The target, a bacterial acetyltransferase from the group that includes N-acetylases of ribosomal proteins: MQTKIDLKKLRLRPYKKCDAKFIVKWSKDEVAFRKWCSDRWQTYPITAEDMNRKYCDNNGDCIDEDNFYPMTLIDNNTVAGHLILRFTDKERTILRFGFVITDDSKRGLGYGKEMLSLALKYSFEILKVNKITLGVFDNNLAAYHCYKSVGFKEIENENKEENCFCDEIWSVSEMEMTKDDYFNKR

The starting design, a 92-residue minibinder: MVELVLSIFRAMRKAPSHERVELSEEIIEILENAPAEVFSKPEVLERLLRNARLAYLLNMQQPGDEGENPEDVKEAAKNLKRIEKELERRLQ

The two are predicted to dock like this:
Amino acid sequence: MQTKIDLKKLRLRPYKKCDAKFIVKWSKDEVAFRKWCSDRWQTYPITAEDMNRKYCDNNGDCIDEDNFYPMTLIDNNTVAGHLILRFTDKERTILRFGFVITDDSKRGLGYGKEMLSLALKYSFEILKVNKITLGVFDNNLAAYHCYKSVGFKEIENENKEENCFCDEIWSVSEMEMTKDDYFNKR
Amino acid sequence: MVELVLSIFRAMRKAPSHERVELSEEIIEILENAPAEVFSKPEVLERLLRNARLAYLLNMQQPGDEGENPEDVKEAAKNLKRIEKELERRLQ
């Protein structure tokens, strides 16, 4: 069964407190949860209140109030995806994408790829940043392939971050896209 | 005056659409009437420019919310693009 979606009608808007109740349900087990947010919450599952405490009360753990920009993907008034955009350099020319997730019930329908495409467009064409980075666990092949499909490339990282989750050691691969990468492929 | 413009940009992030029109018009007035040297340093202009681009992005992505009027969104967008273009002109 395949649902036809109009990817041109998807929009990526600023996160709102009311979005959390949908987003917290998309991680169906702790493995999915850790692939989404790593160690940023100690306990799975989290509540909408837990999410909003971090995002709204604690500015997404960003010291600088001008660095944290959570966004929500909307499909005809339905909350369909989420990511954060976070500036990571003093000049605010480098964005890091994080907490990338879509509605689990809608996997394989192009939501993740389109959400990333919108975020890339906003970052490079409107915000005019120089580079976008992200991290992905080596065991998260679906996310890795999605990032590759929109043009991210893996970069060398001598000191890969490691985490112990679900009785395993998970390593993080770093990926990036530069302004030149984006505009030369578009 | 620079801190005033920055505080206006911050206010726009949480303001309803009609207030964003008024706030963006206020920024235009400040830029047009301030002594030339106030907004002349490249690092100041670049900081303001990033704020204008962010305000534009956030303004355009809030259609259909309570308190949002599509005509106000369009007018605020026009004002913010005017601000962006003026700041870019001064950086040249």

The binder's third helix lies against a hydrophobic patch formed by target Y69, Y122, I126 and L127. Its first helix faces the target's acidic E65 and D66, and the loop after its third helix runs past the target's basic R11 and K16. All structures and binding effects here come from computation rather than measurement. Each variant is made from, and compared with, the best design so far, called the template.

## Variant 1: position 65

Does D to W at position 65 reduce predicted binding? Yes, it reduces it sharply. In the binder's loop, D65 forms a salt bridge with target K16. Tryptophan replaces that charge with a bulky ring, and the variant has no reliable pose.

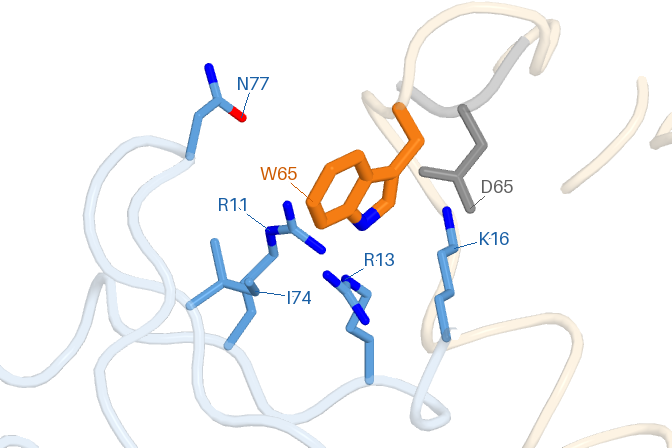
D to W at position 65, with the old side chain gray, the new one orange, and target residues including R11, R13 and K16 blue. Here and below, any dashes link polar atoms that lie close in one sampled model; a bond that most other predictions lack is treated as absent in the text.

## Variant 2: position 57

Is L to K at position 57 predicted to be affinity-enhancing, affinity-reducing or neutral? Strongly affinity-reducing. Binder L57 nestles against target Y122, I126 and L127. With lysine the docking becomes uncertain, probably because burying a charge in this patch is costly.

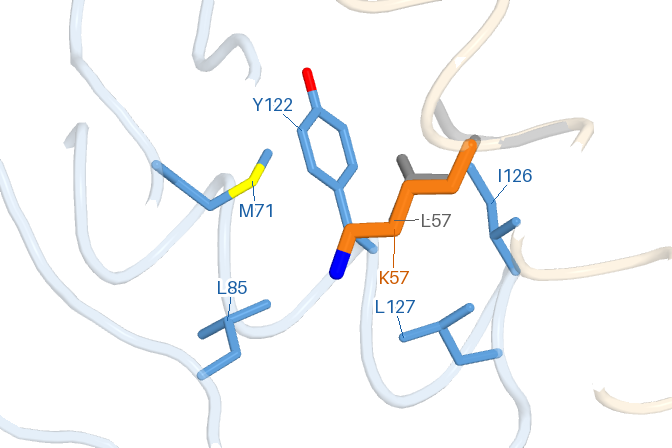
L to K at position 57, laid onto the earlier pose, with target Y122, I126 and L127.

## Variant 3: position 65

Is D to L at position 65 likely to hurt the interaction? Yes, it is predicted to hurt. Leucine cannot keep the salt bridge to target K16, and the binder's placement is too doubtful to show any replacement contact.

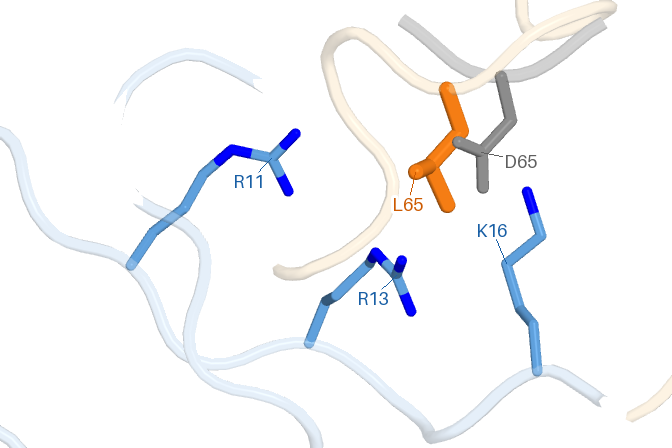
D to L at position 65, with target R11, R13 and K16.

## Variant 4: position 10

Does R to K at position 10 reduce predicted binding? No, it increases it, and this variant becomes the template. On the binder's first helix, arginine pairs with target E65 and D66, while lysine reaches only E65. Binder M60 also takes over from Q61 against target Y122. Neither change clearly explains the gain.

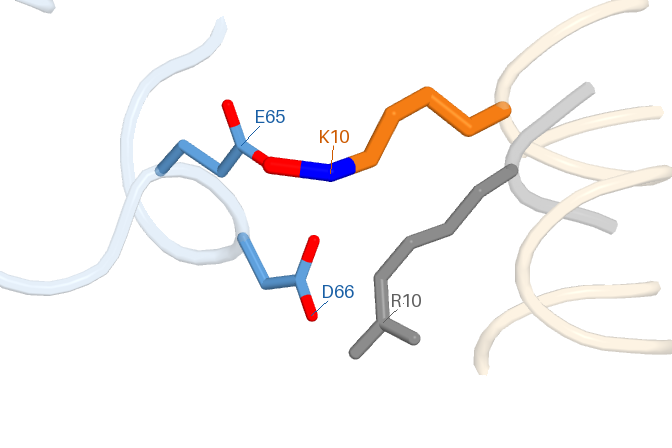
R to K at position 10, with target E65 and D66.

## Variant 5: position 53

Does R to L at position 53 count as enhancing, reducing or neutral for modelled affinity? Reducing, by a wide margin. Binder R53 rests on target L127 and K128, close to the lysine's like charge. Leucine would remove that repulsion, yet no dependable pose emerges, so arginine's reach or polarity may matter more.

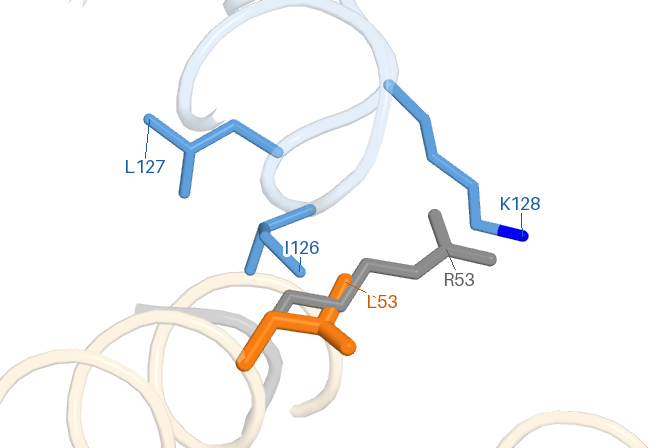
R to L at position 53, with target I126, L127 and K128.

## Variant 6: positions 54, 57 and 88

Are L to M at position 54, L to H at position 57 and E to F at position 88 likely to hurt? Yes, predicted binding falls steeply. Binder L54 sits on target Y69 and L127, L57 covers the adjoining patch, and binder E88 only grazes target K128. The variant cannot be placed with confidence, and no single mutation can be blamed.

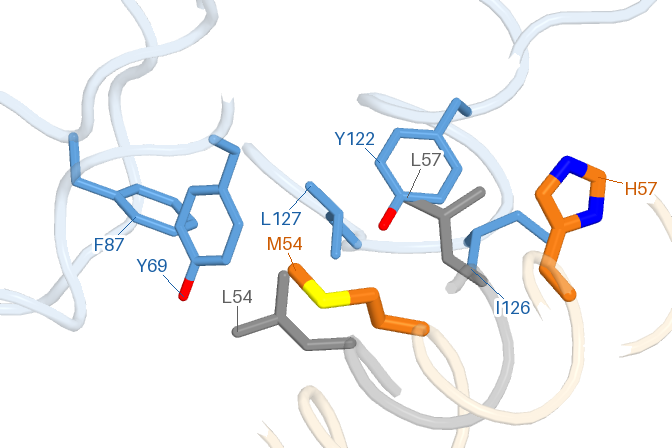
L to M at position 54 and L to H at position 57, with target Y69, Y122 and L127.

## Variant 7: position 57

Does L to I at position 57 reduce computed binding? Yes, it reduces it. Isoleucine still touches target Y122, I126 and L127, though its branch near the backbone may fit them less well. Elsewhere, binder R50 trades a hydrogen bond to the backbone of target E91 for contact with target F87.

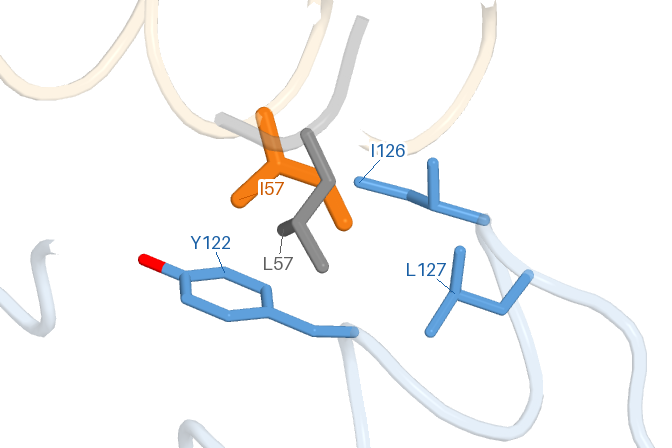
L to I at position 57, with target Y122, I126 and L127.

## Variant 8: position 65

Is D to Q at position 65 expected to enhance affinity, reduce it or leave it alone? To reduce it greatly. The glutamine variant finds no convincing pose. Binder D65 has no steady target contact in this template, so the contacts leave the loss unexplained.

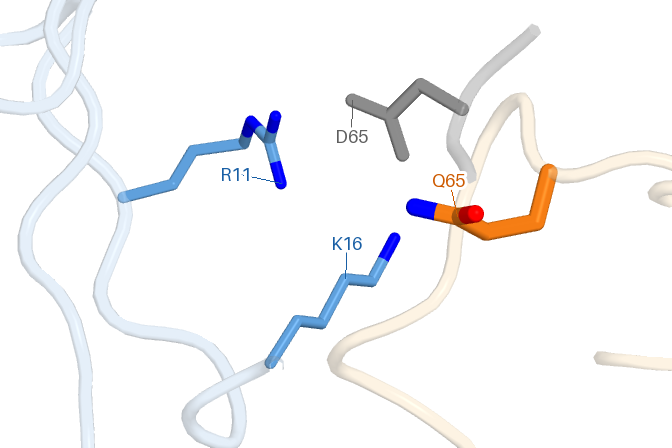
D to Q at position 65, with target R11 and K16.

## Variant 9: position 63

Is P to L at position 63 likely to hurt the interaction? No, it is predicted to help, and the mutation is carried forward. Binder P63 makes no lasting contact in this template, whereas L63 forms a backbone hydrogen bond to target R11. Removing proline's ring frees an amide and loosens the backbone, which may let the loop align with the target strand.

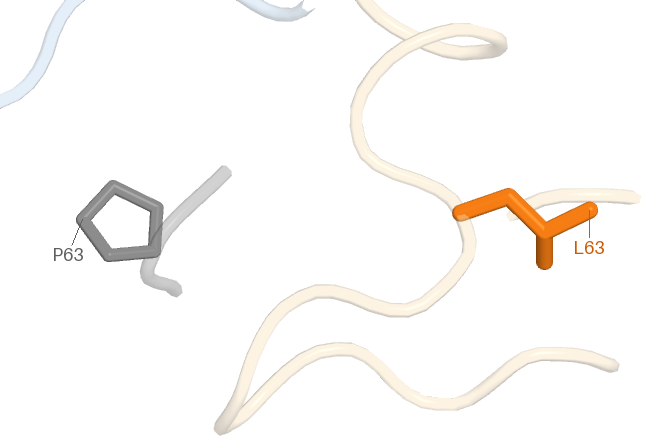
P to L at position 63, with the old binder laid onto the new pose and no target residue close enough to draw.

## Variant 10: position 65

Does D to W at position 65 reduce predicted binding on this template? No, binding holds, though the template keeps aspartate. Binder D65 now forms salt bridges with target R11, R13 and K16, while tryptophan lies against target R13 and I74. That packing may offset the lost charge now that the loop has changed, unlike in variant 1.

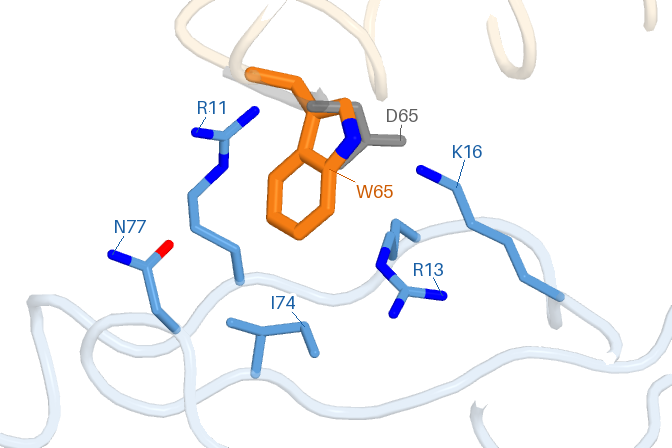
D to W at position 65, with target R11, R13, K16 and I74.

## Variant 11: position 57

Is L to Y at position 57 enhancing, reducing or neutral for predicted affinity? Heavily reducing. Leucine's packing against target Y122, I126 and L127 gives way to an uncertain pose. Tyrosine is plausibly too large for the space.

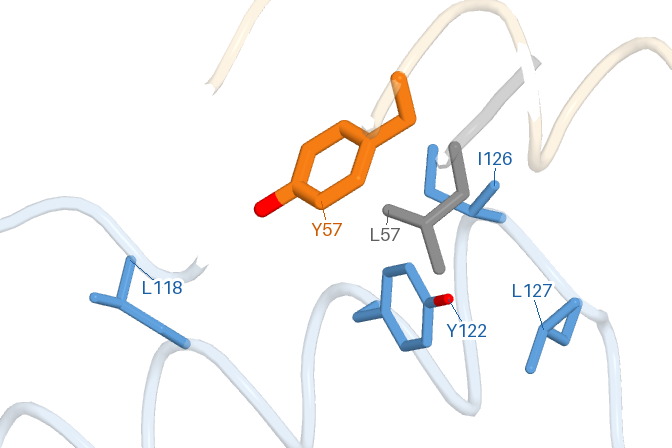
L to Y at position 57, with target L118, Y122, I126 and L127.

## Variant 12: position 13

Would R to H at position 13 hurt the modelled interaction? Yes, it likely does. Binder R13 forms a salt bridge with target D66, hydrogen-bonds to the target backbone at E65 and F68, and leans on target Y69. The shorter, mostly uncharged histidine only packs against target P14 and Y69, and the pose shifts.

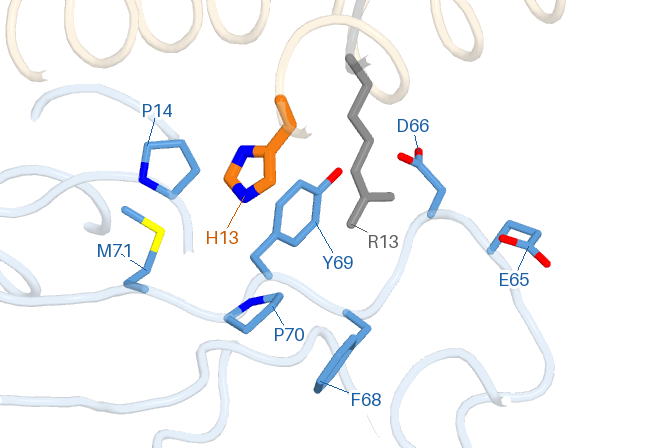
R to H at position 13, with target P14, E65, D66, F68 and Y69.

## Variant 13: position 10

Does K to R at position 10 reduce predicted binding? No, it increases it, and arginine returns to the template. Lysine pairs only with target E65, while arginine also engages target D66, as binder R47 now does. Since the opposite swap helps in variant 4, the preference seems to depend on the surrounding interface.

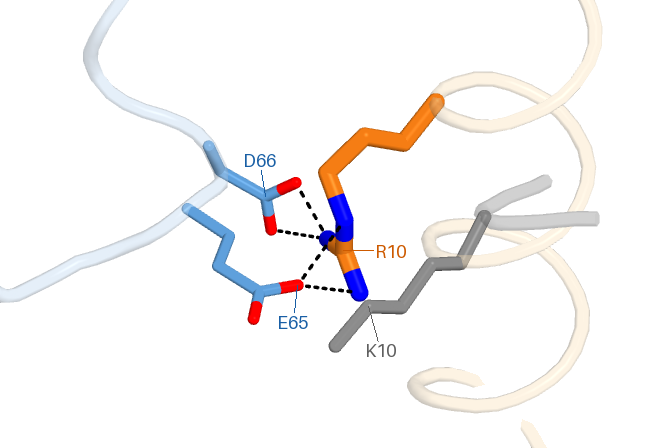
K to R at position 10, with target E65 and D66.

## Variant 14: positions 50, 62 and 89

Together, are R to V at position 50, Q to S at position 62 and R to K at position 89 enhancing, reducing or neutral? Neutral for predicted affinity, so the template stays. Position 50 moves from target L127 and K128 to R92. Serine gives up glutamine's hydrogen bond to target K16 and most of its packing, and position 89 makes no steady contact either way.

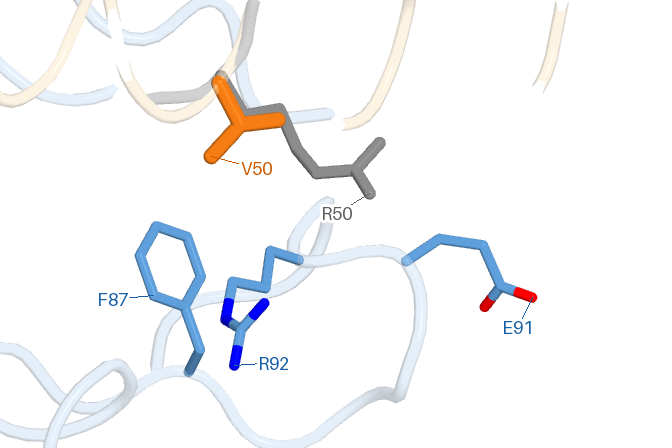
R to V at position 50, with the old binder laid onto the new pose beside target F87, E91 and R92.

## Variant 15: position 54

Is L to V at position 54 likely to hurt? No, the predicted interaction stays about the same, and the template is unchanged. Leucine here touches target Y69 and I126, while valine meets target Y69, F87 and L127. Either hydrophobic side chain appears to serve.

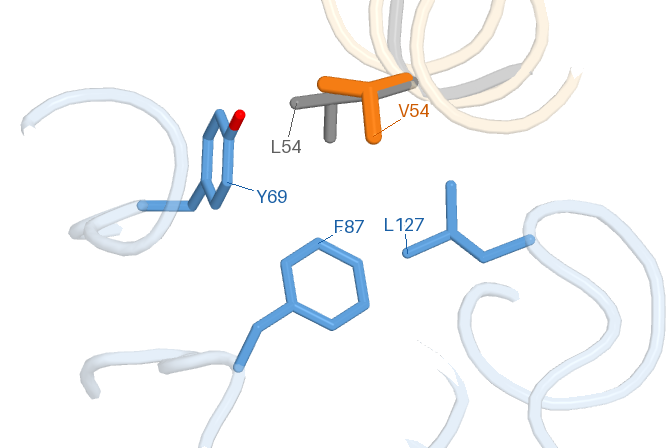
L to V at position 54, with the old binder laid onto the new pose beside target Y69, F87 and L127.

## Variant 16: positions 50, 61 and 65

Do R to A at position 50, Q to E at position 61 and D to E at position 65 reduce computed binding? Yes, severely. Arginine's packing on target L127 and K128 dwindles to a glancing contact. Binder E61 loses glutamine's hydrogen bonds with target R11 and L12, and binder E65 keeps salt bridges to target R13 and K16 but not R11. Any of these could contribute.

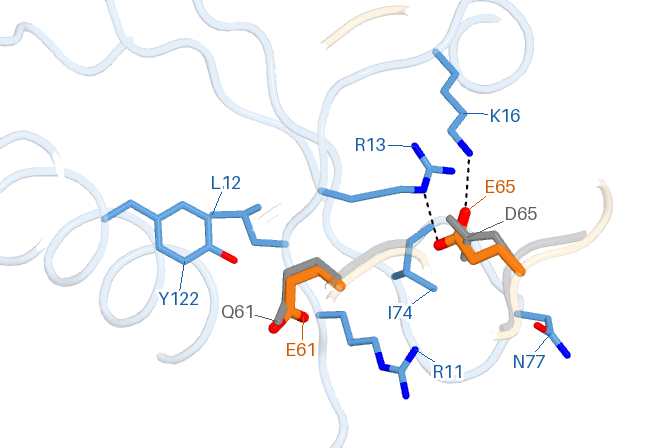
D to E at position 65 and Q to E at position 61, with target R11, L12, R13 and K16.

## Variant 17: position 61

Is Q to T at position 61 predicted to be affinity-enhancing, affinity-reducing or neutral? Affinity-enhancing, and it joins the template. Threonine keeps the backbone hydrogen bond to target R11 but leaves target L12 and R13 for Y122 as the pose shifts. Its compact, partly nonpolar side chain may suit that ring.

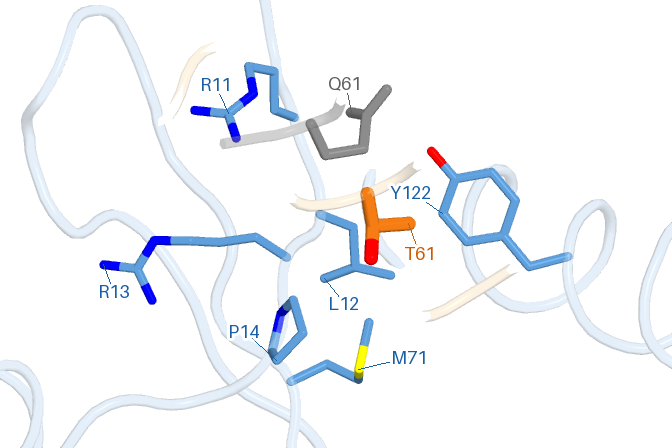
Q to T at position 61, with target R11, L12, R13 and Y122.

## Variant 18: positions 50, 54 and 58

Are R to A at position 50, L to V at position 54 and L to F at position 58 likely to hurt? No, they are predicted to help, and all are kept. Alanine exchanges arginine's hydrogen bond to the backbone of target E91 for packing on target F87 and R92. Valine adds target F87 to its contacts, and phenylalanine extends from target Y69 to P14. Broader hydrophobic contact may explain the gain, but no mutation can be credited alone.

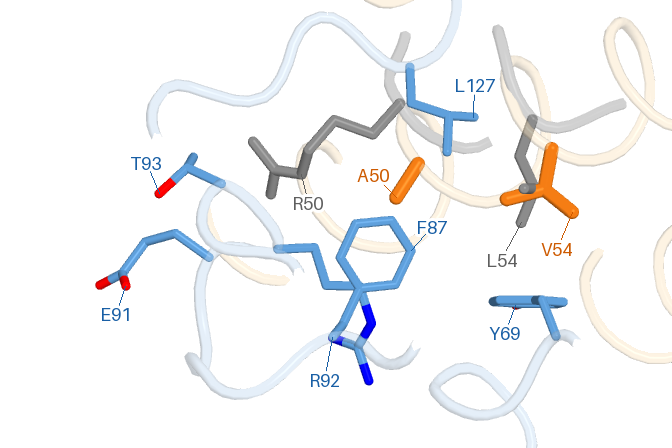
L to V at position 54 and R to A at position 50, with target Y69, F87, E91, R92 and L127.

## The best design and what the target wants

Variant 18 is the best overall, with a confidently modelled interface and far better predicted binding than the start: MVELVLSIFRAMRKAPSHERVELSEEIIEILENAPAEVFSKPEVLERLLANARVAYLFNMTQLGDEGENPEDVKEAAKNLKRIEKELERRLQ

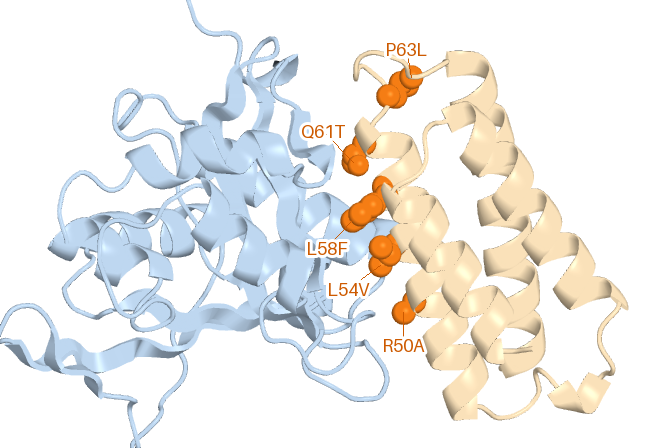
The final complex, with the target pale blue, the binder pale orange, and side chains that differ from the start as orange spheres.

The predictions favor a hydrophobic face on the binder's third helix, centered on leucine at position 57 against target Y122, I126 and L127. Leucine or valine serves at position 54, and the best combination flanks valine with alanine at 50 and phenylalanine at 58, covering target F87, Y69 and P14.

Around that face, they favor arginine at binder position 13 and a positive side chain at 10, facing target E65 and D66. Threonine at 61 and leucine at 63 make backbone hydrogen bonds to target R11. Aspartate is the safest choice at 65, near target R11 and K16.

They disfavor lysine, tyrosine and even isoleucine at 57, histidine at 13, and leucine in place of arginine at 53, despite the nearby like charge. Removing the charge at 65 is usually costly in these models, although tryptophan is tolerated on one template, so a mutation is worth judging afresh once its neighbors change.